Q: Which surface does this minibinder cover on its target, a PD-(D/E)XK endonuclease-like domain-containing protein from a Clostridiaceae bacterium?

Target: MYLITASLLNSWRYLLESEYGNIKDFEKVLARVPTPTTKAIETGFAFEKWCEQNFEETKGGIFQMTAKKVVGNYLLYGRMDCVKAGVIYDYKYTKKYEPGKFLENAQTAMYLELLPEAKKVSYIITDKKDFSNLYREDYTREEIQPIMQTVNQFIAWINRNGYSMEKWVAM

Starting binder: MRPTVTLVVRYHRRGDRVYAVAEPDDPRLSNRHQAIALLSRDPDDPADRAKVERGLEELKAELEAAGYRVRVVFE

Predicted complex (target, then binder):
């Protein structure tokens, strides 16, 4: 049974769709080579913490909710920043707000698959390091292509190119 | 008397999709709490217009609960 995460799928899509995609970098992801922490990653963690303490709409929610789901030979896994009242919230830091950018992230479909009672995913986005400017992007379940379409495309690509998922075996 | 805020709806193109983003025109309300995205290739499609209208109704309800009267303007 193979572990599938949004981060893995995002790395694969970056390889295919970005002009900066590099097969050697993706091979490191498949081999599960650790990635160093960056300042942008640190700012993102600080924003998540700030939202847990200060963002009124999500106060009283369930923070850092993990979920797993077995689909065929795959273990889908994710950690949701906050769940409240049928809404999955995800806190994002970006240097420049670009409407719709985070929908390209496989996590939207992953979260909706992992939490079938959820009605929507809400991205809470800041483009300021002091978190003084917030945007909200809401995506309903009906707007989002099922994650298994992406997973099946990914596995077909892995097999076609002769790669192994041996580092991603779960159980 | 409740103060009035105008939500200005602007459309942004990203790849082959268009997103509607609603922003209050009042600097006291900054962008920190309000933005709406429409996932569509055609903002004039009736289904996409309904999605924008639904998102606007939710945002209006939030602002009304916070004590504002809300007007909507499309750019």

A: Mainly the target's loop around P99, the helix just after it, and the strand from L134 to Y139. The binder meets them with three strands and a helix. All structures and effects here come from comparing computed interfaces, and none is measured.

Q: What does the binder substitution R32H do?

A: It is predicted to be deleterious. The loop arginine rests against target L134, and with the shorter histidine the binder has no reliable placement.

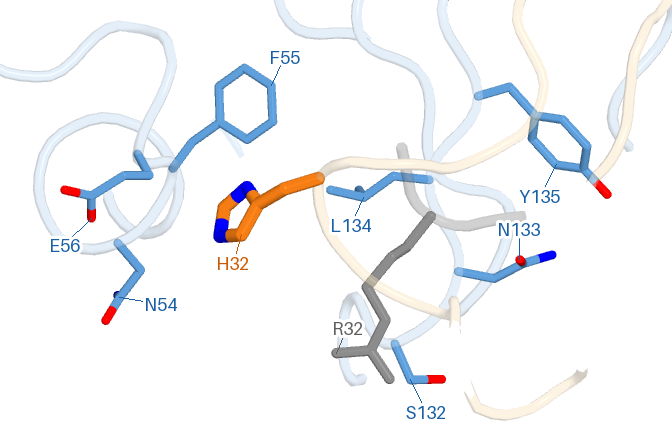
R32H is overlaid on the earlier pose near target F55 and L134, with the old side chain gray, the new one orange and target residues blue. The close-ups each come from a single predicted structure, whose polar contacts are dashed; the text goes by what most predictions agree on, which may be fewer bonds.

Q: And Y19R with E62D?

A: This candidate scores far below the baseline, still the starting design. Binder Y19 lies against target P99 and G100, while binder E62 forms a salt bridge with target R136. Losing the ring or shortening the acid could each explain why no convincing complex emerges.

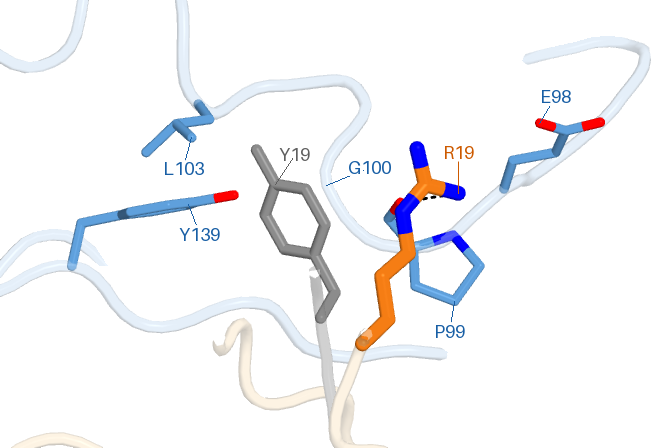
Y19R is shown with target P99, G100, L103 and Y139.

Q: How does H33Q fare?

A: It is computed to be unfavorable. The histidine leans on target F55, and with glutamine the docking becomes uncertain, perhaps for want of a flat ring.

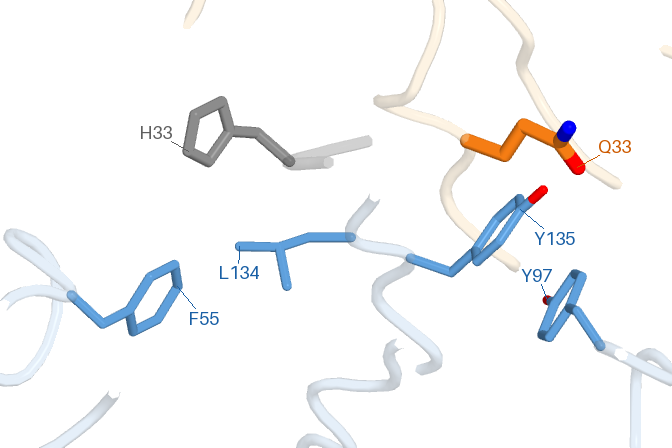
H33Q is overlaid on the earlier pose beside target F55, L134 and Y135.

Q: What about L39M?

A: It is predicted to be beneficial and becomes the baseline. The leucine only grazes target E143, and the methionine makes no consistent contact. Elsewhere, binder E23 settles against target Y135 and binder E58 loses its salt bridge to target K120, so the gain may be indirect.

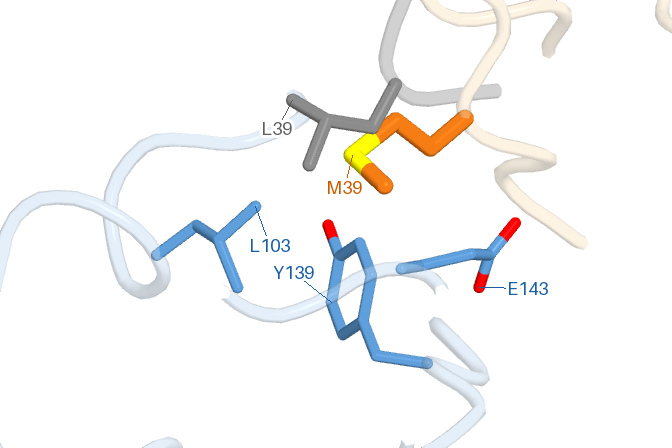
L39M appears with target L103, Y139 and E143.

Q: What comes of V21W, M39K and E62K together?

A: They are computed to be strongly unfavorable. Binder V21 fits against target Y97 and P99, where tryptophan may be too bulky, and K62 could bring a positive charge near target R136. With no dependable pose, the three effects cannot be separated.

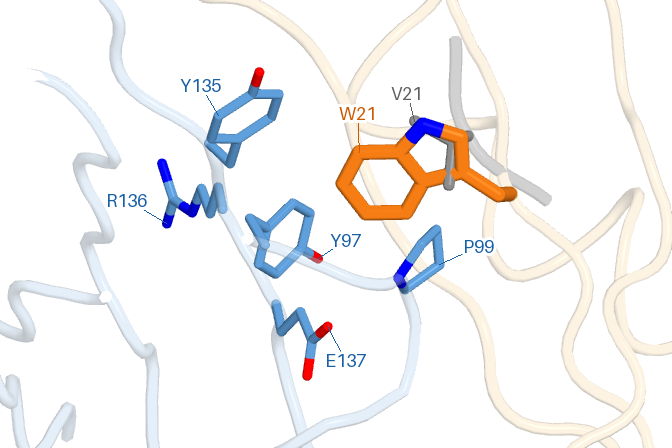
V21W is drawn with target Y97, P99 and Y135.

Q: What happens with Y19W?

A: The candidate scores above the baseline and replaces it. Tryptophan keeps the tyrosine's contacts with target P99, G100 and Y139, reaches target L103, and adds a hydrogen bond to that same Y139. Binder R17 loses touch with target L103, but the larger ring seems to fill this patch better.

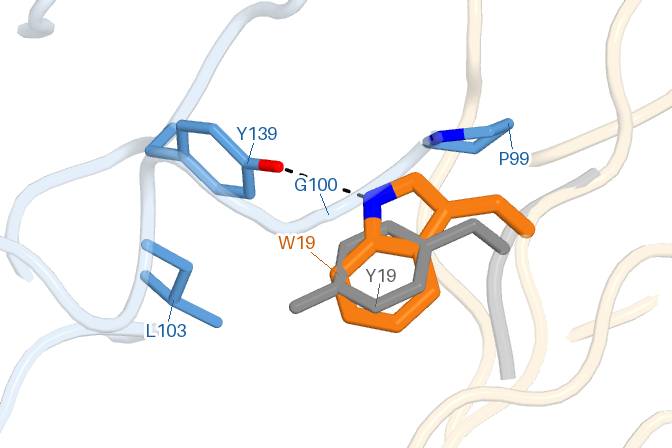
Y19W is shown among target P99, G100, L103 and Y139.

Q: And the combination of S30A, Q34R and R41L?

A: It is predicted to be beneficial, and all three carry forward. The pose shifts. Where binder S30 only brushed target S132, A30 lies against target N133 and forms a backbone hydrogen bond with target L134. Binder Q34's backbone bond to that leucine is gone, and R34 sits near the like-charged target R136. Position 41 has no lasting contact either way.

Binder H33 now pairs its backbone with target L134 and R136 and rests on target Y135, while binder A35 leaves that tyrosine and binder A37 leaves target R136 and E137. The realigned strand pairing may explain the gain, but no single substitution can take the credit.

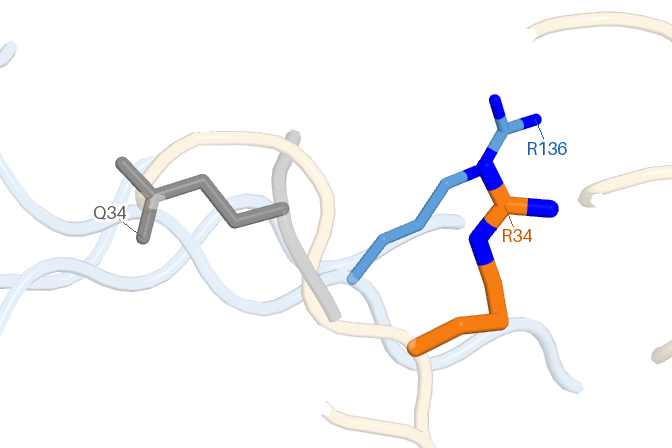
Q34R is shown near target R136, with the old binder overlaid on the new pose.

Q: How does N31F compare?

A: It scores below the baseline. The asparagine nestles against target L134, whereas phenylalanine only skims that residue and target S132. The ring apparently fits this loop position poorly.

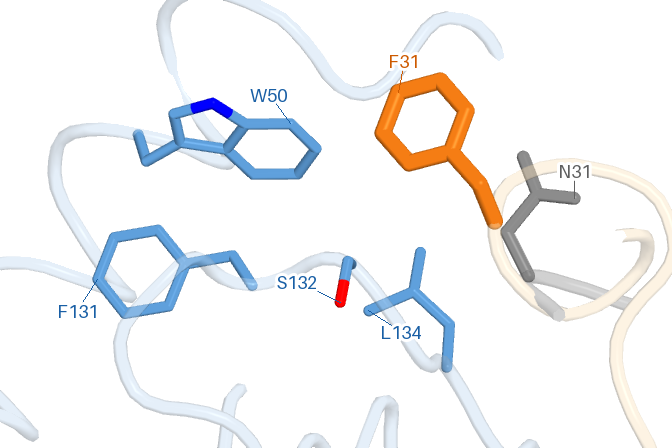
N31F appears beside target W50, F131, S132 and L134.

Q: What is the effect of R17L?

A: It is predicted to be highly deleterious. In this baseline, the arginine lies along target L103 and donates a hydrogen bond to the backbone of target E143. Leucine is hydrophobic but has no side-chain donor, and the binder finds no clear position.

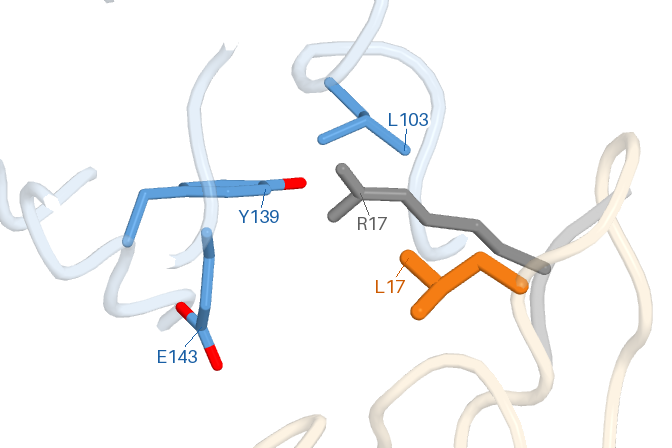
R17L is drawn with target L103, Y139 and E143.

Q: What about R17Q with R34Q?

A: The pair falls far below the baseline, leaving the complex poorly defined. Glutamine can donate hydrogen bonds, but at binder position 17 it may be too short to span target L103 and E143. Removing the positive charge near target R136 does not rescue the candidate, though neither substitution is isolated.

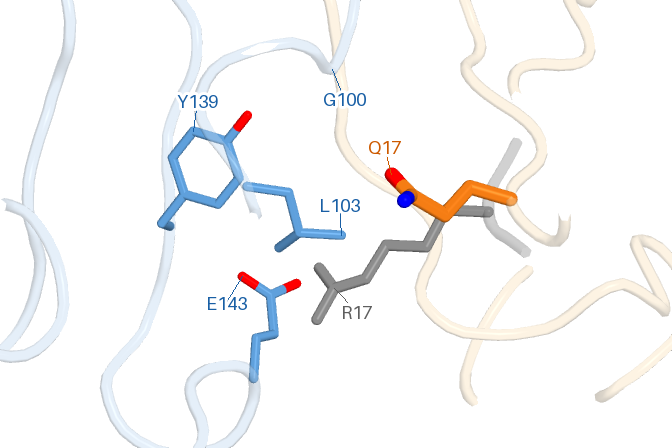
R17Q is shown with target G100, L103, Y139 and E143.

Q: And A30E?

A: It is computed to be very unfavorable. Alanine's close fit to target N133 and backbone bond to target L134 give way to glancing contacts, and binder H33 also loses its backbone bond to that leucine. A long, charged side chain probably pries this end of the pairing open.

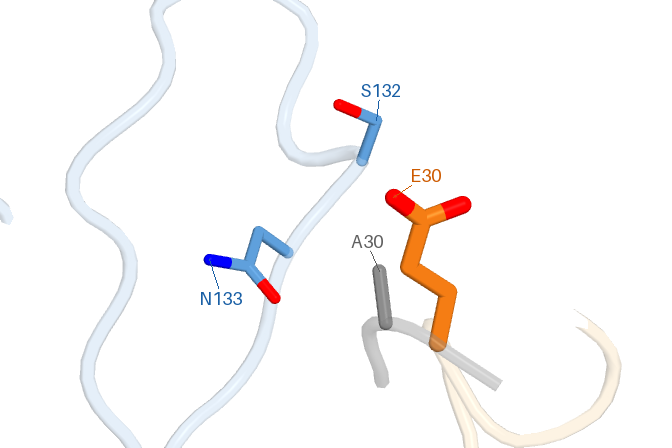
A30E appears next to target S132 and N133.

Q: How do R14M, H33Q and K51R fare together?

A: They are predicted to be strongly deleterious. Methionine cannot reproduce binder R14's salt bridges to target E98 and E104. The other substitutions alter binder H33, which rests on target Y135, and binder K51, which pairs with target E143. No trustworthy pose remains to show which matters most.

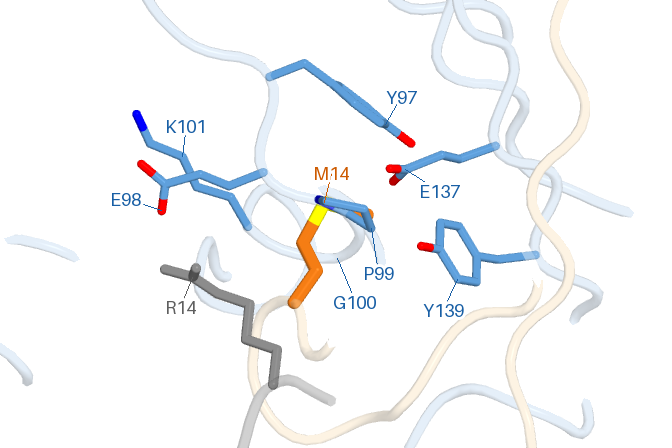
R14M is overlaid on the earlier pose near target E98, P99, G100 and K101.

Q: What about R14G, R17E and A35E?

A: This candidate scores far below the baseline, with no settled docking. Glycine removes binder R14's salt bridges, glutamate at 17 brings negative charge toward target E143, and glutamate at 35 replaces an alanine lying against target E137. Repulsion from this acidic surface is plausible, but the causes are entangled.

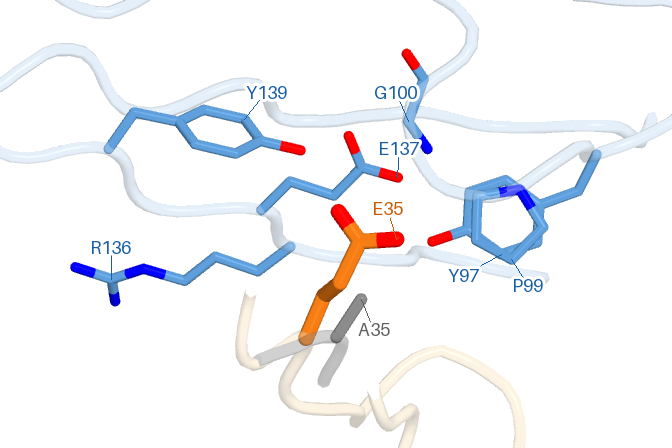
A35E is overlaid on the earlier pose near target R136, E137 and Y139.

Q: What does V21A do?

A: It is computed to be markedly unfavorable, and the binder's placement becomes uncertain. Valine presses against target P99, and alanine probably leaves a gap. Since the candidate containing V21W also scores poorly, a medium-sized side chain may suit this spot best.

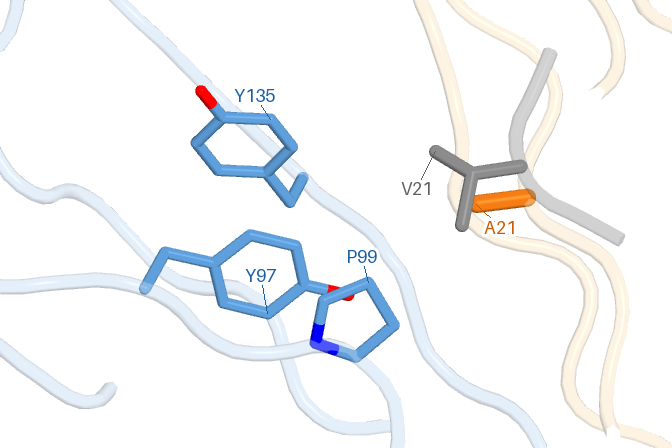
V21A is shown with target Y97, P99 and Y135.

Q: And R34K?

A: It scores far below the baseline, despite keeping the charge. The arginine sits near target R136, while lysine only grazes target L134. Binder A30 and A35 lose their packing on target N133 and E137, respectively, and binder E58 approaches the like-charged target D138. Arginine may help hold the alignment, though its own contacts do not explain how.

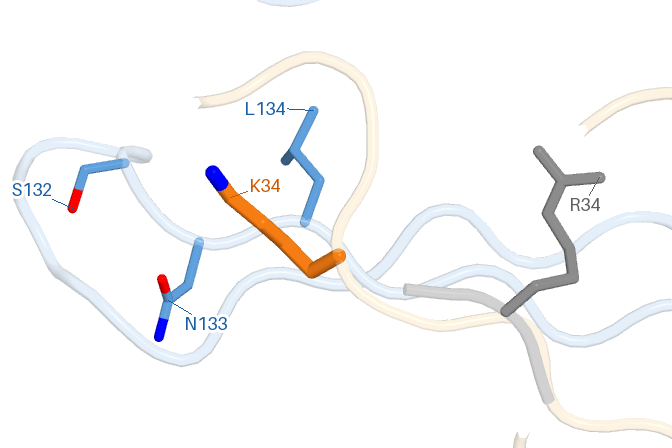
R34K is shown near target S132, N133 and L134, with the old binder overlaid on the new pose.

Q: What comes of R32H with A66L?

A: The pair is predicted to be beneficial and becomes the baseline. Binder position 32 only brushes target L134 before and after, and helix position 66 has no persistent target contact, so the contacts do not explain the gain. R32H alone is unfavorable in the starting design, but the baseline differs here, so A66L cannot simply be credited.

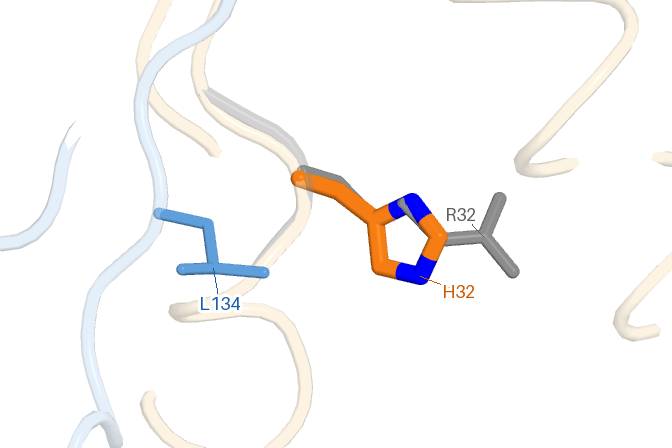
R32H appears beside target L134.

Q: Which design is best overall?

A: That last candidate, which scores far above the start and has a confidently predicted interface. It carries Y19W, S30A, R32H, Q34R, L39M, R41L and A66L.

Final binder: MRPTVTLVVRYHRRGDRVWAVAEPDDPRLANHHRAIALMSLDPDDPADRAKVERGLEELKAELEALGYRVRVVFE

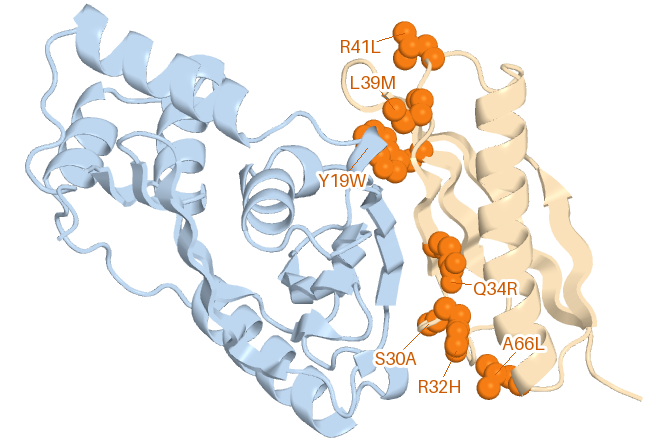
The final complex shows the target in pale blue, the binder in pale orange and the side chains that differ from the start as orange spheres.

Q: So what does this target want from a binder?

A: The predictions favor covering the target's P99 patch with binder V21 and W19, the tryptophan also reaching target L103 and hydrogen bonding to target Y139. Around it, they favor long, positive side chains: binder R14 for target E98 and E104, and binder R17 and K51 for target E143. The evidence for binder positions 14 and 51 comes only from contacts and combined substitutions.

Along the target's L134 to R136 stretch, they favor backbone pairing through binder A30, H33 and A35, with the histidine against target Y135 and binder N31 and R34 retained. On the binder, they argue against glutamate at 30, a bulky ring at 31, lysine at 34, shrinking V21, and giving up the arginine at 17.